Engineer: What is the target?

Analyst: A DUF6916 family protein from Chitinimonas, possibly just one domain of it. The site spans a set of strands, neighboring loops and helical segments, and both ends of the chain.

Engineer: The target sequence is: MLDTLRYTDIAHTVNQSWSLQDSEGATLALQLISAIEKPAWHAPALSPRVPFLLSFLGPLTPVIPQGLYILSHPAIGRLEGVLVTPQHATGSRQDGHCYQVNFN

The starting design, a helical minibinder of 81 residues, is: SREYESLLKIAKKLGPEYAEVLEDLKKKVDKLDTAEEIYKAYDDAVLELHKRLSDRPGYRRKFQLMANILVVLAQNRIQQL

This is the structural model for those sequences.
Amino acid sequence: MLDTLRYTDIAHTVNQSWSLQDSEGATLALQLISAIEKPAWHAPALSPRVPFLLSFLGPLTPVIPQGLYILSHPAIGRLEGVLVTPQHATGSRQDGHCYQVNFN
Amino acid sequence: SREYESLLKIAKKLGPEYAEVLEDLKKKVDKLDTAEEIYKAYDDAVLELHKRLSDRPGYRRKFQLMANILVVLAQNRIQQL
Repeated sequence: MLDTLRYTDIAHTVNQSWSLQDSEGATLALQLISAIEKPAWHAPALSPRVPFLLSFLGPLTPVIPQGLYILSHPAIGRLEGVLVTPQHATGSRQDGHCYQVNFN
Repeated sequence: SREYESLLKIAKKLGPEYAEVLEDLKKKVDKLDTAEEIYKAYDDAVLELHKRLSDRPGYRRKFQLMANILVVLAQNRIQQL
């Protein structure tokens, strides 16, 4: 799933809620706020797909530390072992905290 | 940094050779001052990962995660420019 998922599989879920789950089973709702295909400067011969980047908005609290999580959406299913990275202070919003997820 | 240490911890769980690829990229990007150079170093690290490890058990799954780890490292360095 993680190595076969394509931008066109996810892009329709922008502005929809996803669920993030940690290893303890705790869940948090994240809103997908953007999905962007990356430029071809990546090593394309080794990539299974055109890389893309998801940006999520979560609540102001809790702040999710960088790590591996389960991301799920009813239309997509469960994506296990997903690296989720909080954006730094320059990307802080007053209504929530942002996170990036790369699919290379 | 805390972000780098988090990436390194994950890479070490994949194996010491995976962590080595991340450590090598870290050393290179710390010396680079443009986004173009840093993304080139990332691309080279992905190729090196494949060259060193593609014949190992579980590589396909580990490659996916490592490519994501390596690009986060590159993106973090670019944000410091």

Analyst: The complexes are all models, so both structures and binding outcomes are predictions, not measurements. Each variant is compared with the current lead, initially the starting design.

Engineer: What happens with L7Q, Y42S and R60N?

Analyst: Binder Leu7 rests against target Gln66 and Leu83, Tyr42 touches target His42 and hydrogen-bonds to Asn104, and Arg60 forms a salt bridge with target Asp3. The variant is expected to be a much weaker binder. Gln7 hydrogen-bonds to Gln66 but leaves Leu83, while Ser42 and Asn60 make no lasting contact. Any of these losses could contribute.

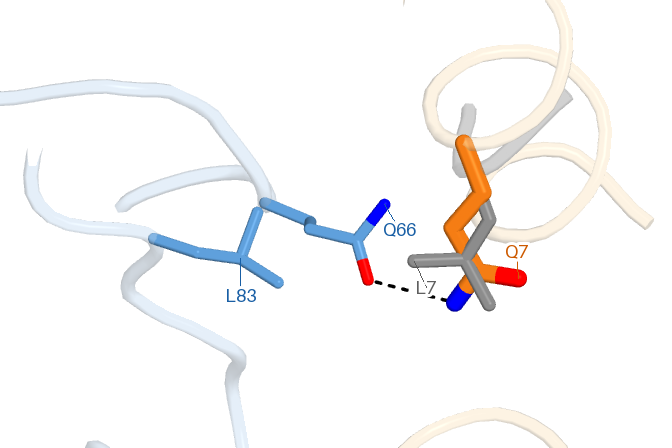
L7Q beside target Gln66 and Leu83, with the old side chain gray, the new one orange and target residues blue. Dashes in these pictures mark polar contacts in a single prediction; some don't hold up in repeat predictions, and the text doesn't count them.

Engineer: And L7N, D43G and R60L?

Analyst: Besides Leu7 and Arg60, this replaces binder Asp43, which lies against target Trp41 and His42. It is a far poorer predicted binder. Asn7 bonds to Gln66 without covering Leu83, Gly43 loses its contacts, and Leu60 only grazes Asp3. Glycine may also loosen helix 3.

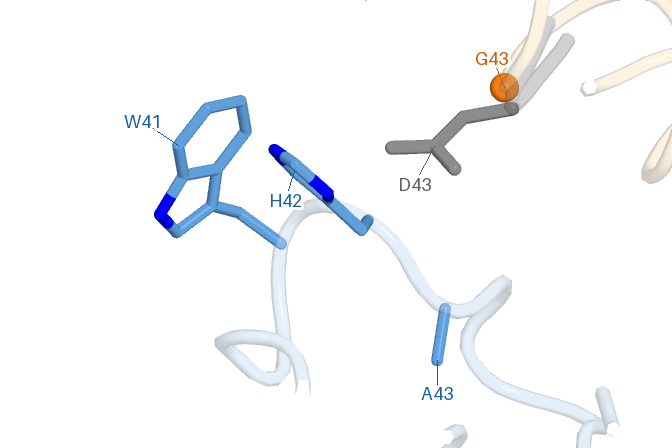
D43G near target Trp41, His42 and Ala43.

Engineer: What about L65Y, I69Y and V72L, all in helix 4?

Analyst: Binder Leu65 sits on target Leu68. Ile69 brushes target Leu83, and Val72 skims Gln66, Leu83, Thr85 and Asn102. The combination is computed to be highly unfavorable. No reliable bound arrangement emerges, so crowding of the strands by larger side chains is only a guess.

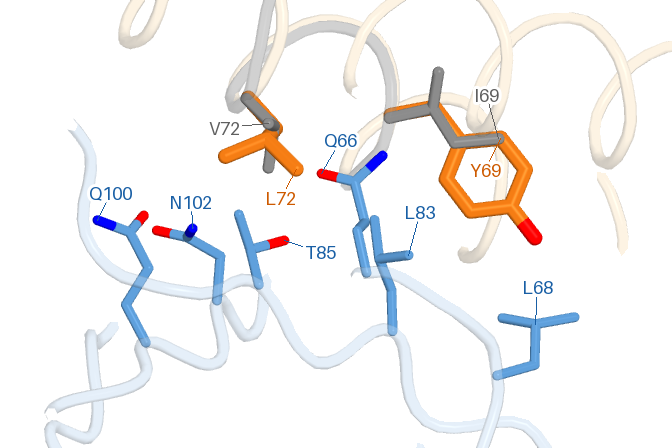
V72L and I69Y with target Gln66, Leu68, Leu83, Thr85, Gln100 and Asn102.

Engineer: Suppose V72L is paired with Q75L instead.

Analyst: Val72 has those light contacts, and binder Gln75 hydrogen-bonds to target Asn102. A much weaker binder is expected. Leu72 meets target Leu83 and Gln100, but Leu75 has no stable partner, and binder Tyr42 loses its bond to Asn104. The added packing apparently cannot replace the polar contacts.

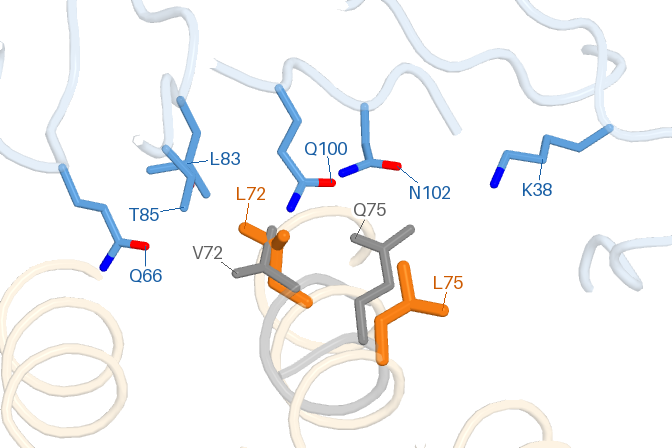
V72L and Q75L with target Lys38, Gln66, Leu83, Thr85, Gln100 and Asn102.

Engineer: How do Q64L and V71I fare?

Analyst: Binder Gln64 touches target Asp3 and hydrogen-bonds to the Asn104 backbone, while Val71 leans on Asn102. This is a better predicted binder and becomes the current lead. Leu64 lies against target Asp3 and Pro48, and Ile71 reaches Trp41 as well as Asn102. Extra nonpolar contact may outweigh the lost hydrogen bond, though neither edit can be credited alone.

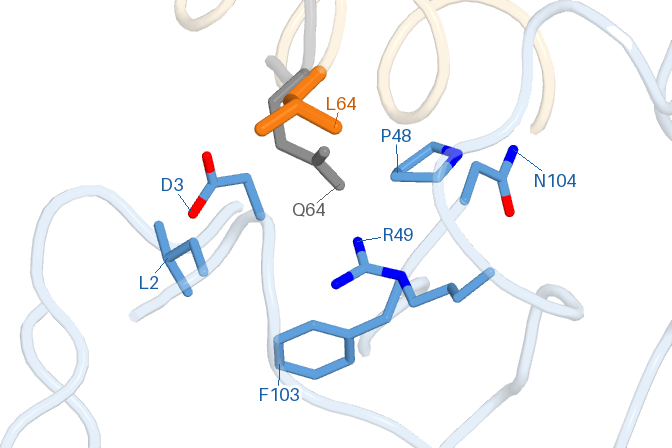
Q64L among target Leu2, Asp3, Pro48, Arg49, Phe103 and Asn104.

Engineer: On that background, what do L47F, R60Q and I69Q do?

Analyst: Binder Leu47 and Ile69 only brush target Leu46 and Leu83, respectively, while Arg60 pairs with Asp3. The variant is a much poorer predicted binder. Phe47 and Gln69 remain marginal, and neutral Gln60 scarcely reaches Asp3. The missing salt bridge is the likeliest cause.

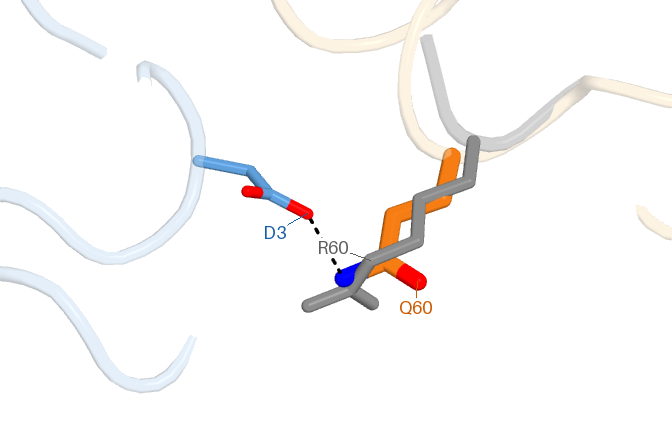
R60Q beside target Asp3.

Engineer: What about S6P, L64I and Q75Y?

Analyst: Binder Ser6 hydrogen-bonds to target Gln66, Leu64 contacts Asp3 and Pro48, and Gln75 touches Trp41 and bonds to Asn102. These edits are computed to be unfavorable. Ile64 keeps the same partners, Tyr75 switches to a hydrogen bond with target Lys38, and Pro6 hardly meets Gln66. Proline lacks serine's hydroxyl and may also strain helix 1.

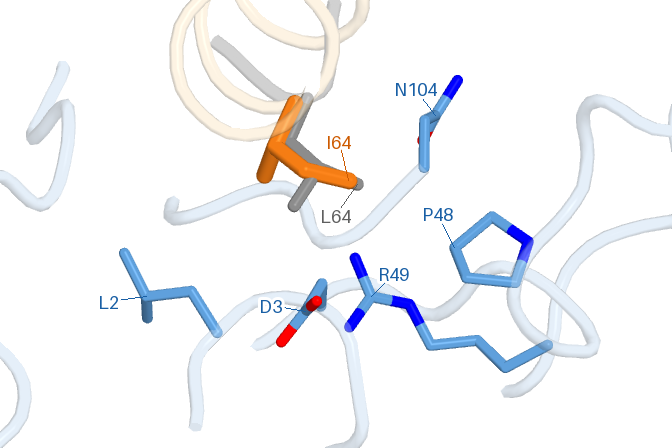
L64I among target Leu2, Asp3, Pro48, Arg49 and Asn104.

Engineer: How about L7R, Y42F and N68D?

Analyst: Binder Leu7 covers target Gln66 and Leu83, and Tyr42 bonds to Asn104. Binder Asn68 sits against target Asn102 and hydrogen-bonds to the backbone there and at Asn104. The variant is expected to be a far weaker binder. Its placement is uncertain, but chemically Phe42 lacks the hydroxyl, Asp68 cannot donate side-chain hydrogen bonds, and Arg7 puts charge at a nonpolar contact.

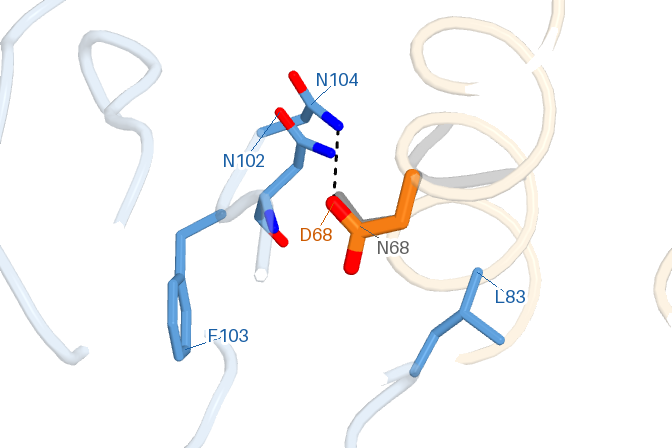
N68D with target Leu83, Asn102, Phe103 and Asn104.

Engineer: And Y42L with L64M?

Analyst: Binder Tyr42 supplies its bond to target Asn104, and Leu64 lies on Asp3 and Pro48. The pair is computed to be strongly unfavorable. Leu42 merely grazes target Trp41, and Met64 trades Pro48 for Leu2. Binder Asn68 also exchanges its bond to the Asn104 backbone for one to the side chain, so a disturbed network around the target's C-terminus may be responsible.

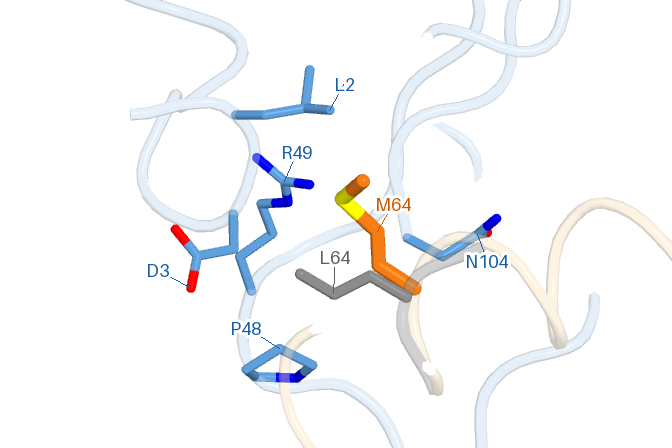
L64M among target Leu2, Asp3, Pro48, Arg49 and Asn104.

Engineer: What comes of L47A, R60Y and I69L?

Analyst: Again, binder Leu47 and Ile69 lightly touch target Leu46 and Leu83, and Arg60 pairs with Asp3. The result is a poorer predicted binder. Ala47 loses contact, Leu69 settles against Leu83, and Tyr60 lies on Asp3 without a salt bridge. This packing may partly offset the lost charge pair.

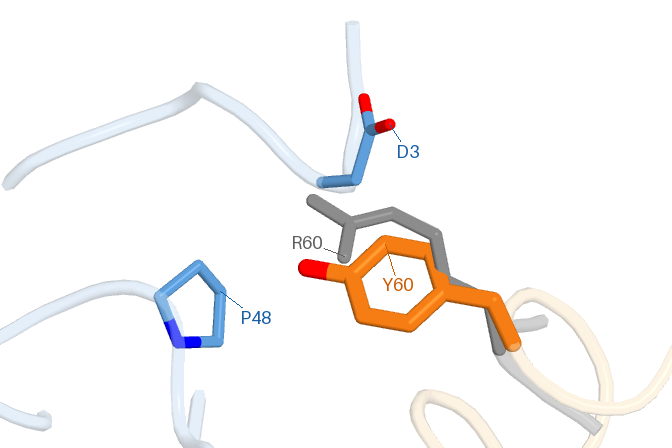
R60Y near target Asp3 and Pro48.

Engineer: What about V29I, L64D and A67K?

Analyst: Binder Val29, in helix 2, has no regular target contact. Leu64 touches target Asp3 and Pro48, and the Ala67 backbone hydrogen-bonds to Asn104. The variant is expected to be a stronger binder, and it becomes the current lead. Asp64 forms a salt bridge with target Arg49, while Lys67 lies along Asn104 and bonds to its backbone. Those contacts may outweigh having Lys67 near the like-charged Arg49. Ile29 stays off the interface, and no edit's share is isolated.

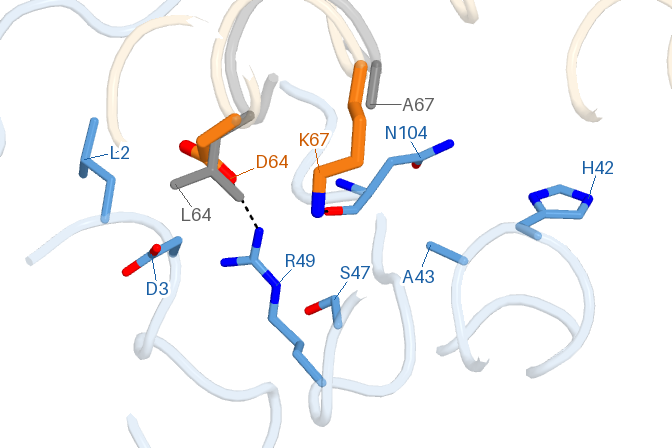
L64D and A67K with target Leu2, Asp3, His42, Ala43, Ser47, Arg49 and Asn104.

Engineer: From there, how do S6T, D64N and N76L compare?

Analyst: Binder Ser6 hydrogen-bonds to target Gln66, Asp64 pairs with Arg49, and Asn76 has no consistent partner. Predicted binding is essentially unchanged, so the current lead stays. Thr6 touches Gln66 without hydrogen bonding, Asn64 contacts target Leu2 and Asp3, and Leu76 remains unengaged. The Arg49 salt bridge therefore seems dispensable, at least in this combination.

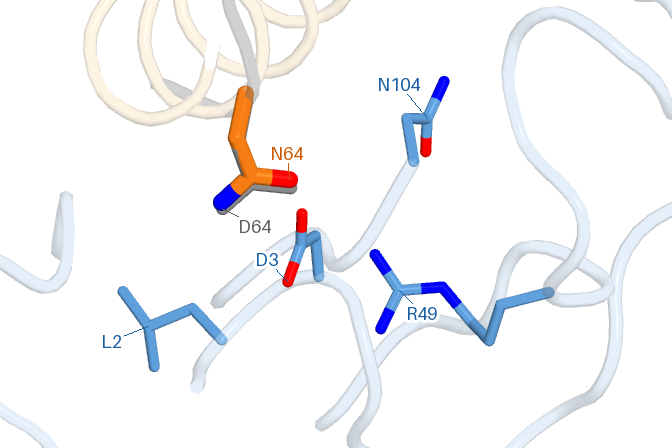
D64N with target Leu2, Asp3, Arg49 and Asn104.

Engineer: What happens with Y42N and N68Y?

Analyst: Binder Tyr42 and Asn68 both hydrogen-bond to the target's C-terminal end. Replacing them gives a far poorer predicted binder. The model cannot place it with confidence. Asn42 may be too short to reach Asn104, and Tyr68 too bulky to fit against the backbone.

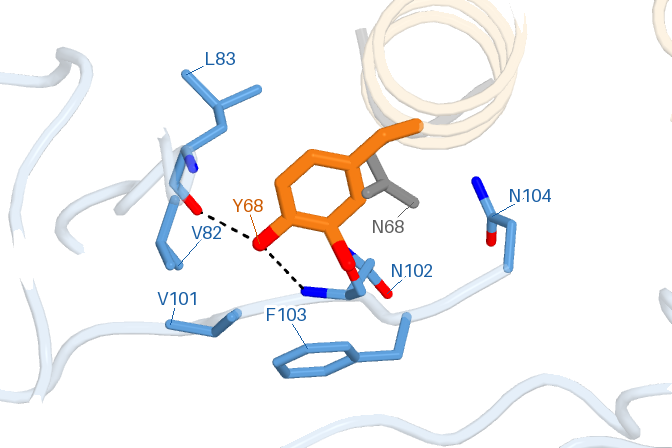
N68Y with target Val82, Leu83, Val101, Asn102, Phe103 and Asn104.

Engineer: And L47R with Q79L?

Analyst: In the current lead, binder Leu47 rests on target Leu46, and Gln79 makes no lasting contact. The edits are computed to be about neutral and are not kept. Arg47 still meets Leu46, probably through its hydrocarbon stem, and Leu79 finds no partner.

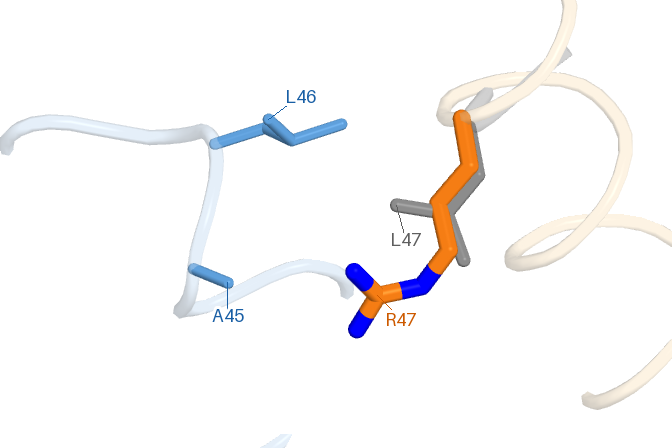
L47R beside target Ala45 and Leu46.

Engineer: How do F63I and N68W fare?

Analyst: Binder Phe63 lies against target Leu46, and Asn68 bonds to the backbone of Asn102 and Asn104. This variant is expected to be a much weaker binder. With no dependable complex, the contacts cannot explain why. Tryptophan plausibly cannot mimic the small amide, and Ile63 may cover Leu46 less well.

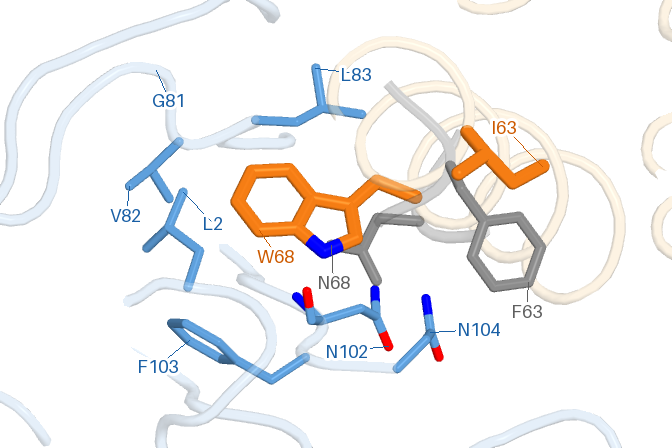
N68W and F63I with target Leu2, Gly81, Val82, Leu83, Asn102, Phe103 and Asn104.

Engineer: What about L7N, Y42H and Q79R?

Analyst: Binder Leu7 contacts target Gln66 and Leu83, Tyr42 bonds to Asn104, and Gln79 is free. Together the edits are computed to be very unfavorable. Binder His42 preserves the Asn104 bond, and Arg79 gains one to target Gln100. However, Asn7 bonds to Gln66 while leaving Leu83, and binder Ile10 comes off target Leu68, which suggests that helix 1 needs its nonpolar footing.

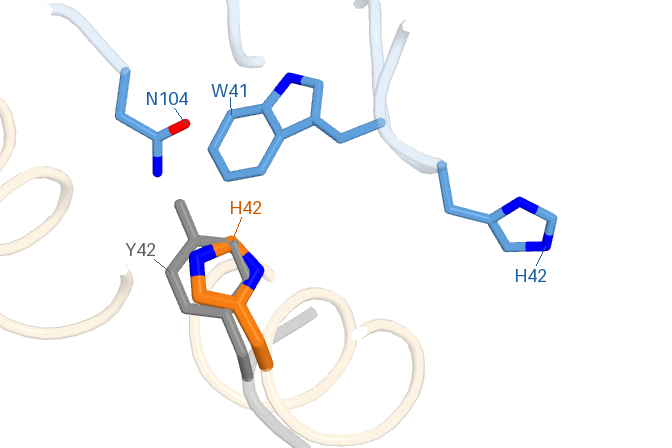
Y42H near target Trp41, His42 and Asn104.

Engineer: And L7N together with K67S?

Analyst: Binder Leu7 has the same partners, while Lys67 engages target Asn104 close to Arg49. It is a much poorer predicted binder. Ser67 still touches and bonds to Asn104, without the like-charge pairing. Asn7 again bonds to Gln66 and misses Leu83, and the side-chain bonds from binder Ser6 to Gln66 and Tyr42 to Asn104 disappear. Losing Leu7 is the likelier cause, since every polar replacement there accompanies a large predicted drop.

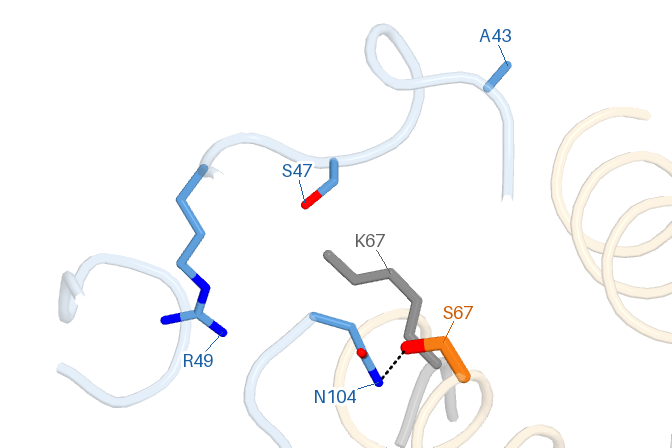
K67S with target Ala43, Ser47, Arg49 and Asn104.

Engineer: Which design is best overall?

Analyst: The current lead, carrying V29I, Q64D, A67K and V71I relative to the start. It is expected to be a much stronger binder than the starting design, and its interface is modeled with confidence.

Its sequence is: SREYESLLKIAKKLGPEYAEVLEDLKKKIDKLDTAEEIYKAYDDAVLELHKRLSDRPGYRRKFDLMKNILIVLAQNRIQQL

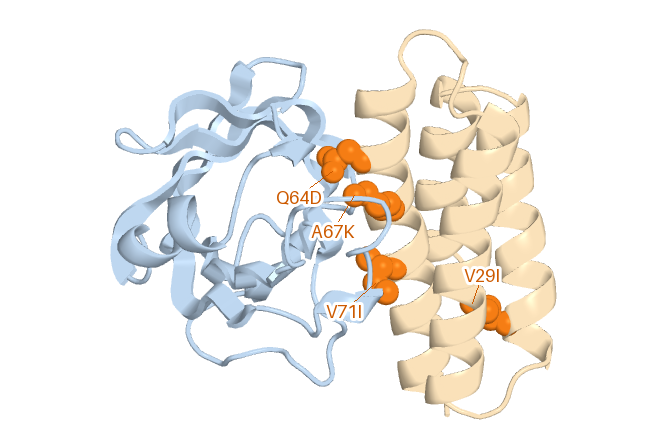
The whole final complex, with the target pale blue, the binder pale orange and side chains that differ from the start as orange spheres.

Engineer: So what does this target want from a binder?

Analyst: Every variant combines edits, so lessons about single positions are inferences. The predictions favor hydrogen bonding to the target's C-terminal end, with a small amide, binder Asn68, against the backbone of Asn102 and Asn104, and Tyr42 reaching Asn104. Binder Lys67 and Ile71 add packing there.

They also favor nonpolar cover on the strands, with binder Leu7 on target Leu83 and Gln66, and Ile10 and Leu65 on target Leu68. A positive side chain, binder Arg60, suits target Asp3. Binder Phe63, His50 and Leu47 surround target Leu46, though arginine can stand in at 47. Position 64 is more permissive, with aspartate or asparagine both serving alongside Lys67.

The predictions argue against polar residues at binder position 7, uncharged ones at 60, and acidic or aromatic ones at 68. Replacing Tyr42 or Gln75, putting proline or glycine into the contacting helices, and enlarging position 72 also appear only in poorer predicted binders.